The starting design is a 63-residue minibinder that lays two helices against a YcgL domain-containing protein from bacteria, IMCC3088_283.

Target sequence: MLTQIYASDRKPGYYLYVPKDANLQDLPEALIKPLGALRKSLLLMITPAQKLANADPVKVLESLTERGFYLQLPPKDDPLEALYS

Starting binder sequence: GPELSPEEVADMKANAQMVFDYLLKEGDTEELREFFPMQIGNAENPELREAYKKLLEKWKAKQ

Co-folded model of the target and the binder:
Amino acid sequence: MLTQIYASDRKPGYYLYVPKDANLQDLPEALIKPLGALRKSLLLMITPAQKLANADPVKVLESLTERGFYLQLPPKDDPLEALYS
Amino acid sequence: GPELSPEEVADMKANAQMVFDYLLKEGDTEELREFFPMQIGNAENPELREAYKKLLEKWKAKQ
Repeated sequence: MLTQIYASDRKPGYYLYVPKDANLQDLPEALIKPLGALRKSLLLMITPAQKLANADPVKVLESLTERGFYLQLPPKDDPLEALYS
Repeated sequence: GPELSPEEVADMKANAQMVFDYLLKEGDTEELREFFPMQIGNAENPELREAYKKLLEKWKAKQ
């Protein structure tokens, strides 16, 4: 899936993944408002085999397909992983 | 975050080629004009940045 990645200046280390042709206005305000201004970072062809530094490509593709976005948090700020241990 | 491993760099370089080939095949000239400054400007890894620059030179040669 051809995927546009955005970086958040307000929340450093947060990246928003969307399909390249996505309209950001269609995304939930609860997602977009906290991120503030978004700038285009990288354009990738994401496949299930594509290694990503801080994301599982299979989970990314599922989220893009089902919700139209994937939000990547910084590795140090993933409290949900701690809760599921 | 961790630095990119040699394998991750190779995967990202292969990805860069796939995106370039896709955009070129689709004839999306406007997207290609945005793609190169964005990828070159945002690539922190020097080897990956050089790969994007090589693709840009290939594209200029096809113009």

All structures and effects on binding described here are computed rather than measured. The binder sits mainly on the target strand running from K40 to M45. On its first helix, M12, N15, V19 and Y22 cover target L44, M45 and their surroundings. On its second, F35, M38, Q39 and N42 lie along target K40 to L43. At the edges, binder E7, E31 and E34 form salt bridges with target K51, K20 and K40, respectively. Each round makes one or more swaps in the parent, the best design so far, and is compared with it.

When introduced into the starting binder, V19I is predicted to impair binding greatly. Isoleucine meets the same target residues as valine: L2, L43, L44 and M45. The contacts do not explain the loss, though this nonpolar site may lack room for another carbon.

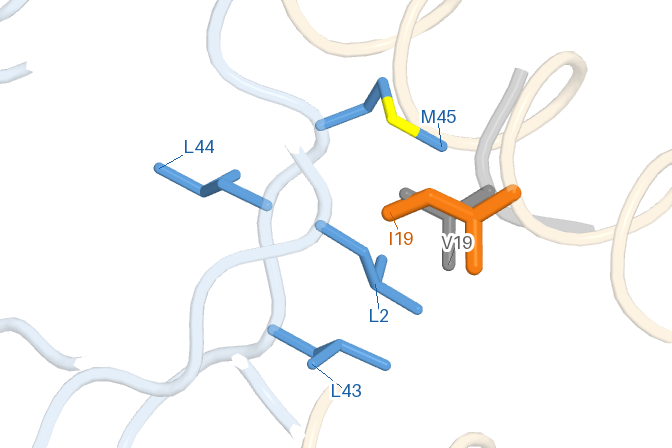
V19I beside target L2, L43, L44 and M45, with the old side chain in gray, the new one in orange and target residues in blue. Dashes in these pictures mark polar contacts in a single prediction; the text goes by what most predictions agree on, which may be fewer bonds.

Introducing E34W sharply decreases the expected affinity. The parent's glutamate pairs with target K40, whereas the tryptophan variant cannot be placed reliably on the target. Losing the charge and adding a bulky ring may both contribute.

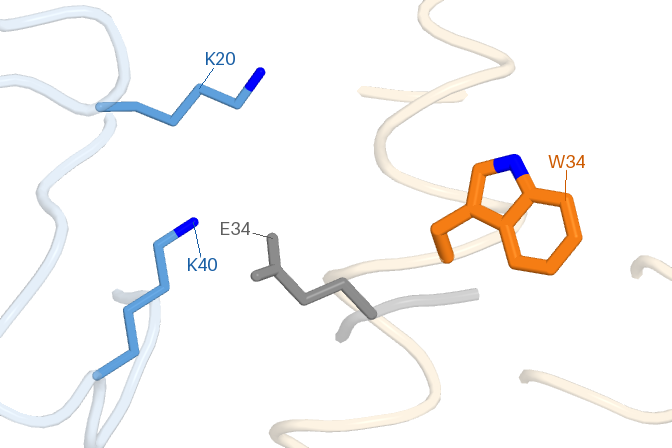
E34W with target K20 and K40.

The prediction for M12E + M18L is much weaker binding. In the parent, M12 rests on target L44 and M18 grazes target M45; the variant has no dependable docked position. A carboxylate would be a poor neighbor for leucine, but the two swaps cannot be separated here.

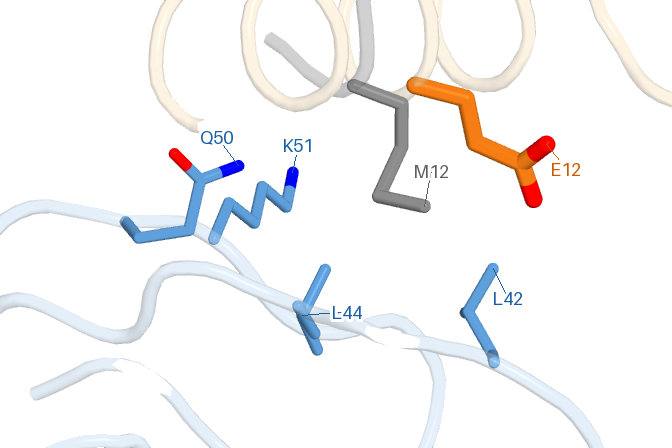
M12E with target L42, L44, Q50 and K51.

In this binder, E34L impairs modelled binding. Leucine gives up the salt bridge to target K40 and finds no lasting contact in its place. Taken with E34W, this suggests that the position is useful for its negative charge.

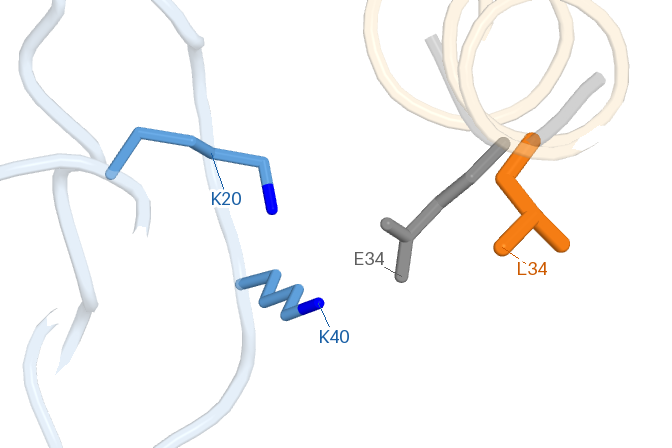
E34L with target K20 and K40.

Introducing P2K lowers the predicted affinity. The proline, in the binder's opening loop, has no regular contact with the target, and lysine only brushes target N54 and P75. These contacts offer no clear reason for the decline.

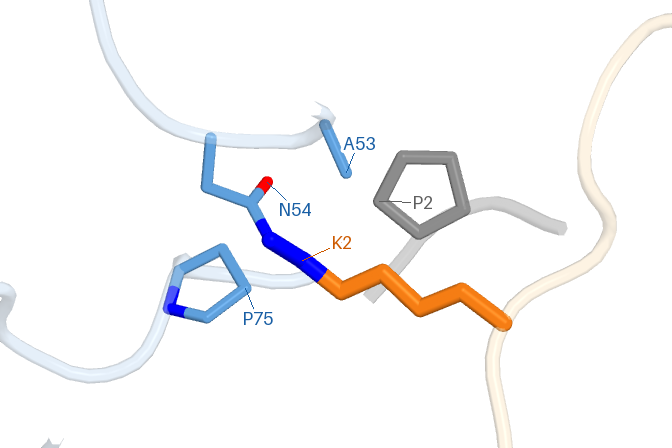
P2K with target A53, N54 and P75, the old binder superimposed on the new pose.

Y22V is expected to weaken binding. Tyrosine lies against target L2 and M45, which the shorter valine scarcely reaches, and the salt bridge from binder E7 to target K51 also disappears. The ring probably supplies the reach needed to cover this side of the nonpolar patch.

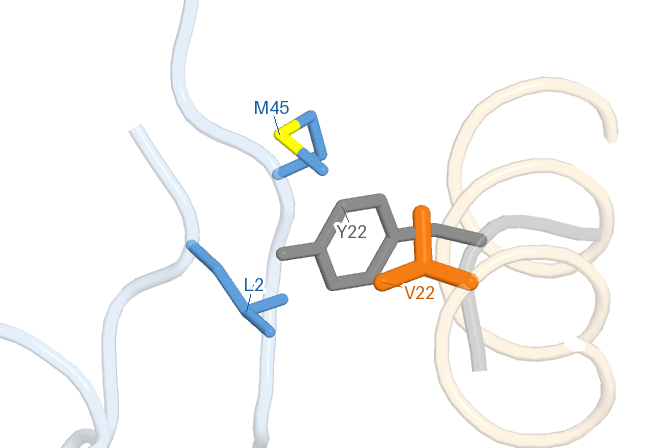
Y22V with target L2 and M45.

Placed in the binder, M12F impairs computed binding. Phenylalanine keeps methionine's contact with target L44, while binder M38 loses touch with target Q4. Nonpolar character alone seems insufficient, and a flexible chain may fit here better than a rigid ring.

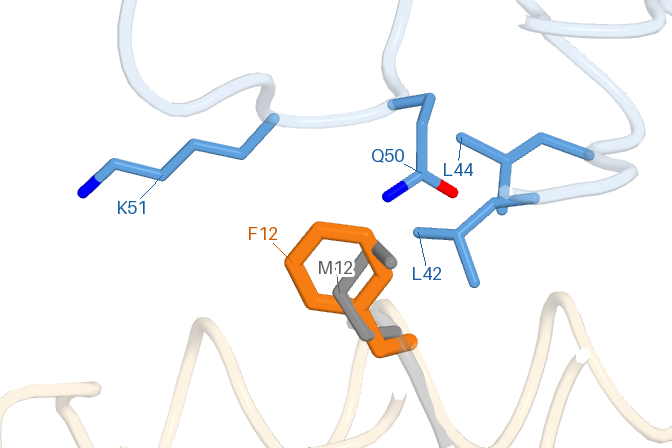
M12F with target L42, L44, Q50 and K51.

Introducing N15Y greatly decreases the predicted affinity. Asparagine sits against target L44, M45 and Q50, hydrogen bonding to the M45 backbone and to Q50. With tyrosine, no trustworthy arrangement of the complex emerges, plausibly because the ring is too large for so close an approach to the strand.

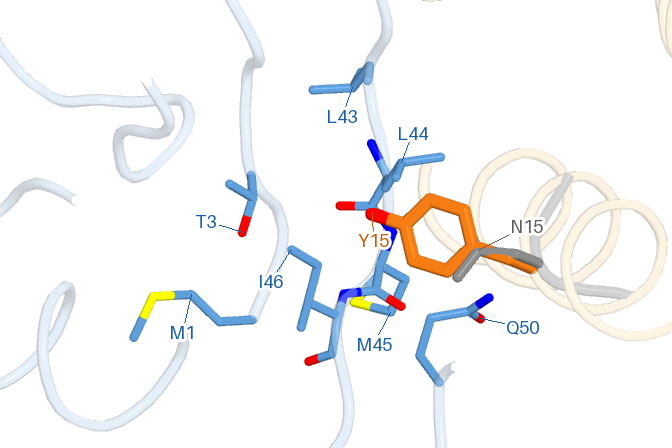
N15Y with target M1, T3, L43, L44, M45, I46 and Q50, the variant superimposed on the earlier design's pose.

D11S is expected to strengthen binding. Aspartate only skims target Q50 and K51, whereas serine hydrogen bonds to Q50 and to the K51 backbone and rests against K51. A small, neutral hydroxyl appears to suit this target loop better than a carboxylate does. The swap is carried forward into the new parent.

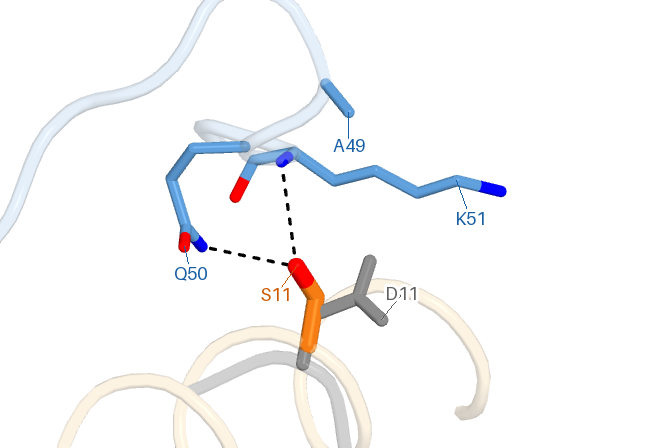
D11S with target A49, Q50 and K51.

Added to this parent, L23F improves predicted binding. Leucine makes no consistent contact, but phenylalanine reaches target L2, K20 and L43. Although binder V19 loses its contact with L43, the ring probably more than compensates by covering both leucines and the hydrocarbon stem of the lysine. The parent now carries D11S + L23F.

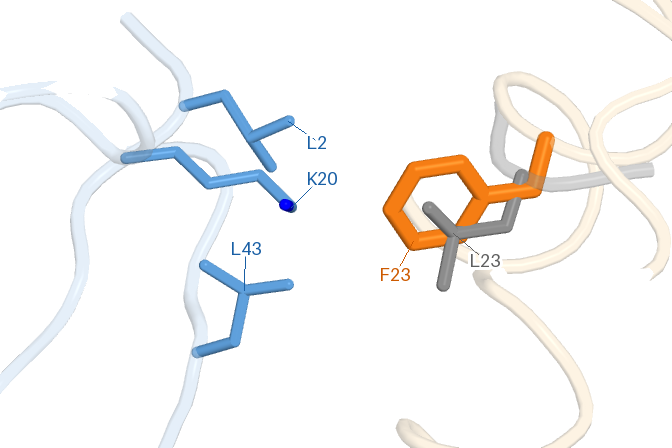
L23F with target L2, K20 and L43.

Introducing M38L decreases the modelled affinity. Methionine lies against target Q4 and K40, while leucine retains only a glancing contact with K40. In this parent, the branched side chain seems to lack the necessary reach.

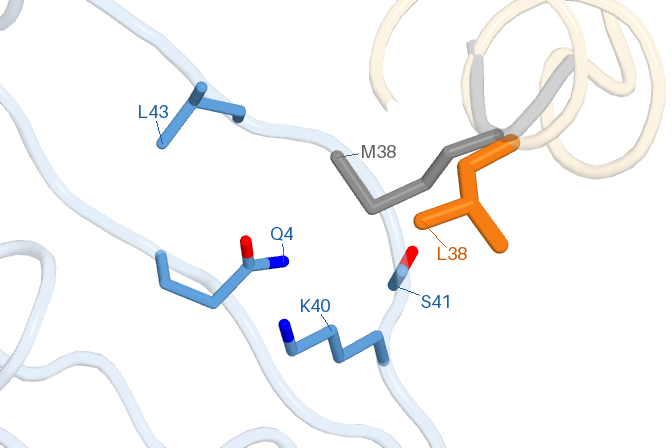
M38L with target Q4, K40, S41 and L43.

The expectation is that M12R weakens binding considerably. Methionine's contact with target L44 gives way to faint contacts with target L42, L44 and Q50. A charged group likely fits this largely nonpolar spot poorly, and the earlier M12F result suggests that shape matters too.

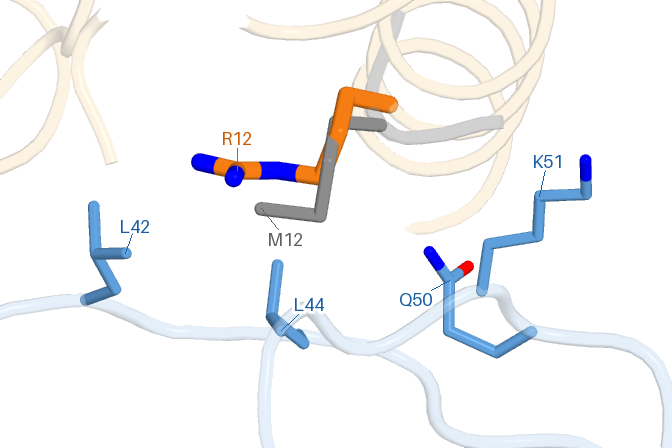
M12R with target L42, L44, Q50 and K51.

When made in the parent, F35A severely impairs predicted binding. Phenylalanine presses against target L43, and alanine has no stable contact. Binder V19 and F36 pick up contacts with L43, but binder Q39 loses its hydrogen bond to that residue's backbone. The ring therefore seems both to cover the leucine and to help seat the second helix.

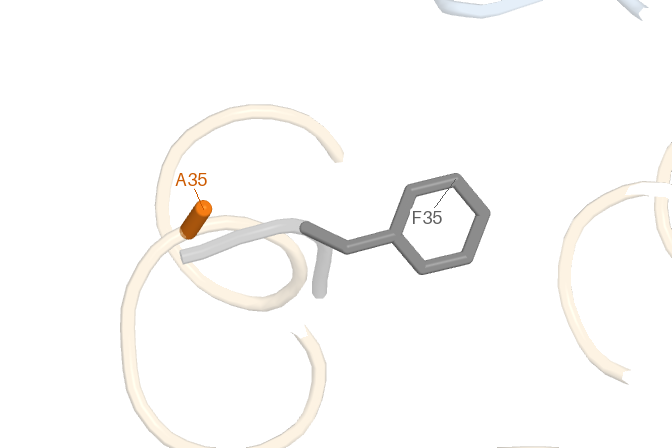
F35A, the old binder superimposed on the new pose, with no target residue near enough to be drawn.

Introducing F35V + N42Q markedly decreases the expected affinity. Valine, like alanine, fails to hold target L43. Glutamine loses asparagine's hydrogen bonds to the backbone of target K40 and S41, and only grazes target R39 to S41. The missing ring could be enough to account for the result, so the cost of N42Q itself remains unknown.

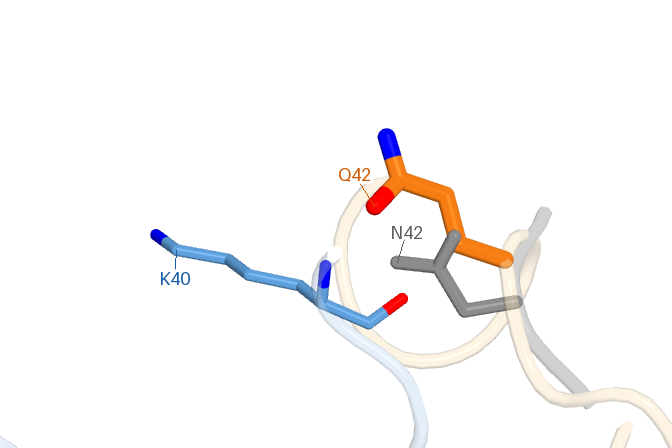
N42Q with target K40, the old binder superimposed on the new pose.

E8V is predicted to leave binding essentially unchanged. Glutamate touches target A53, and valine extends this to target K51 and L52. Additional contact with this loop evidently need not bring a gain, and the parent keeps E8.

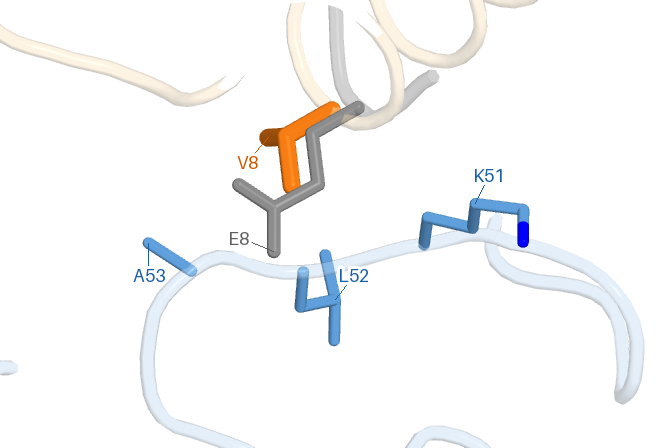
E8V with target K51, L52 and A53.

In the same parent, Q39E strongly impairs computed binding. Glutamate preserves the contact with target L42 and the hydrogen bond to the L43 backbone, though it no longer lies against L43. So small a change in contacts hardly explains the loss. A likely cause is the cost of burying a charge among leucines, along with the loss of the amide's ability to donate hydrogen bonds.

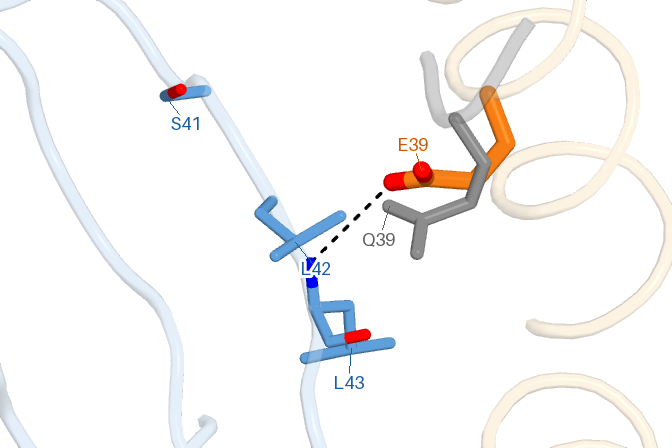
Q39E with target S41, L42 and L43.

Introducing E7V + M38L reduces the predicted affinity. Valine settles against target K51, which glutamate only brushes in this parent, but leucine loses methionine's contacts with target Q4 and K40. Since M38L alone also ranks below the parent, the most to be said for E7V is that it does not rescue it.

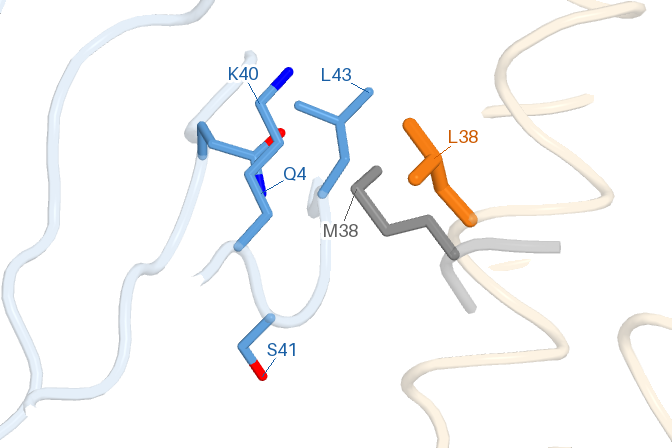
M38L, made together with E7V, beside target Q4, K40, S41 and L43.

N15S + M38L is expected to strengthen binding. Serine keeps the hydrogen bond to the target M45 backbone while shedding asparagine's other contacts, and leucine now rests on target K40. Elsewhere, binder M18 meets target M45, V19 regains target L43, and N42 hydrogen bonds to target R39. Because M38L alone is unfavorable in this parent, N15S probably drives the gain, perhaps by letting the helices settle closer, although it is never tested alone. Both swaps are kept.

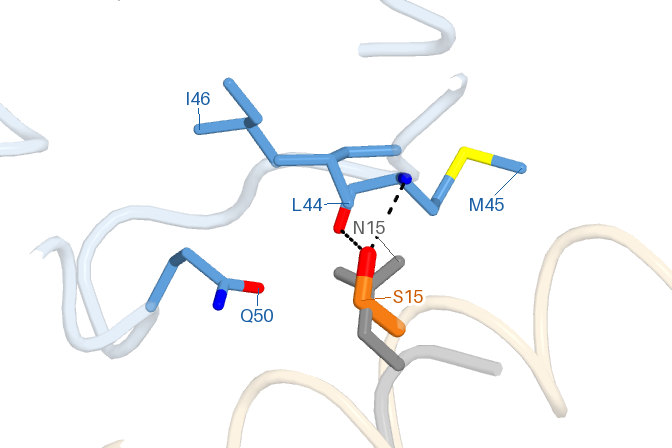
N15S, made together with M38L, beside target L44, M45, I46 and Q50.

The best design overall thus carries D11S + N15S + L23F + M38L. It is predicted to bind far better than the starting design, and its interface is modelled with confidence.

Final binder sequence: GPELSPEEVASMKASAQMVFDYFLKEGDTEELREFFPLQIGNAENPELREAYKKLLEKWKAKQ

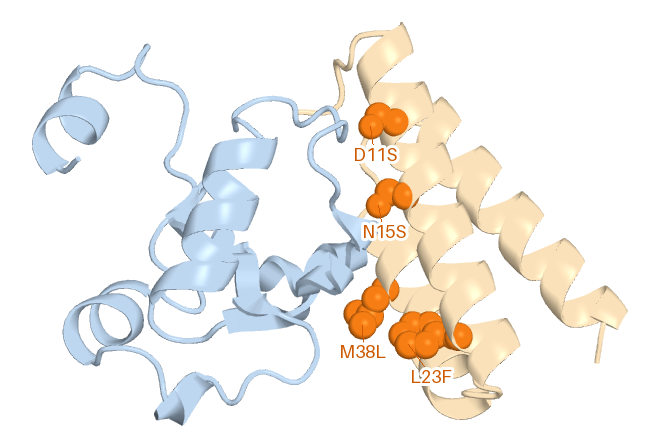
The whole final complex, with the target in pale blue, the binder in pale orange and the side chains that differ from the start as orange spheres.

For this target, the predictions favor well-fitted nonpolar cover over L2, L43, L44 and M45. The binder provides it with aromatic rings at positions 22, 23 and 35, methionine at 12 and valine at 19. Shrinking Y22 or F35, enlarging V19, or putting a ring or a charge at position 12 is disfavored.

Around this patch, the predictions favor neutral hydrogen-bonding side chains that reach the target's backbone: serine at 11 for the loop at Q50 and K51, a small polar residue at 15 for M45, and glutamine at 39 for L43. Bulk at 15 and a negative charge at 39 are to be avoided. Charge is better placed at the rim, where binder E34 pairs with target K40 and is preferred to either nonpolar replacement. Position 38 depends on its context, with leucine appearing in an improved design only alongside serine at 15.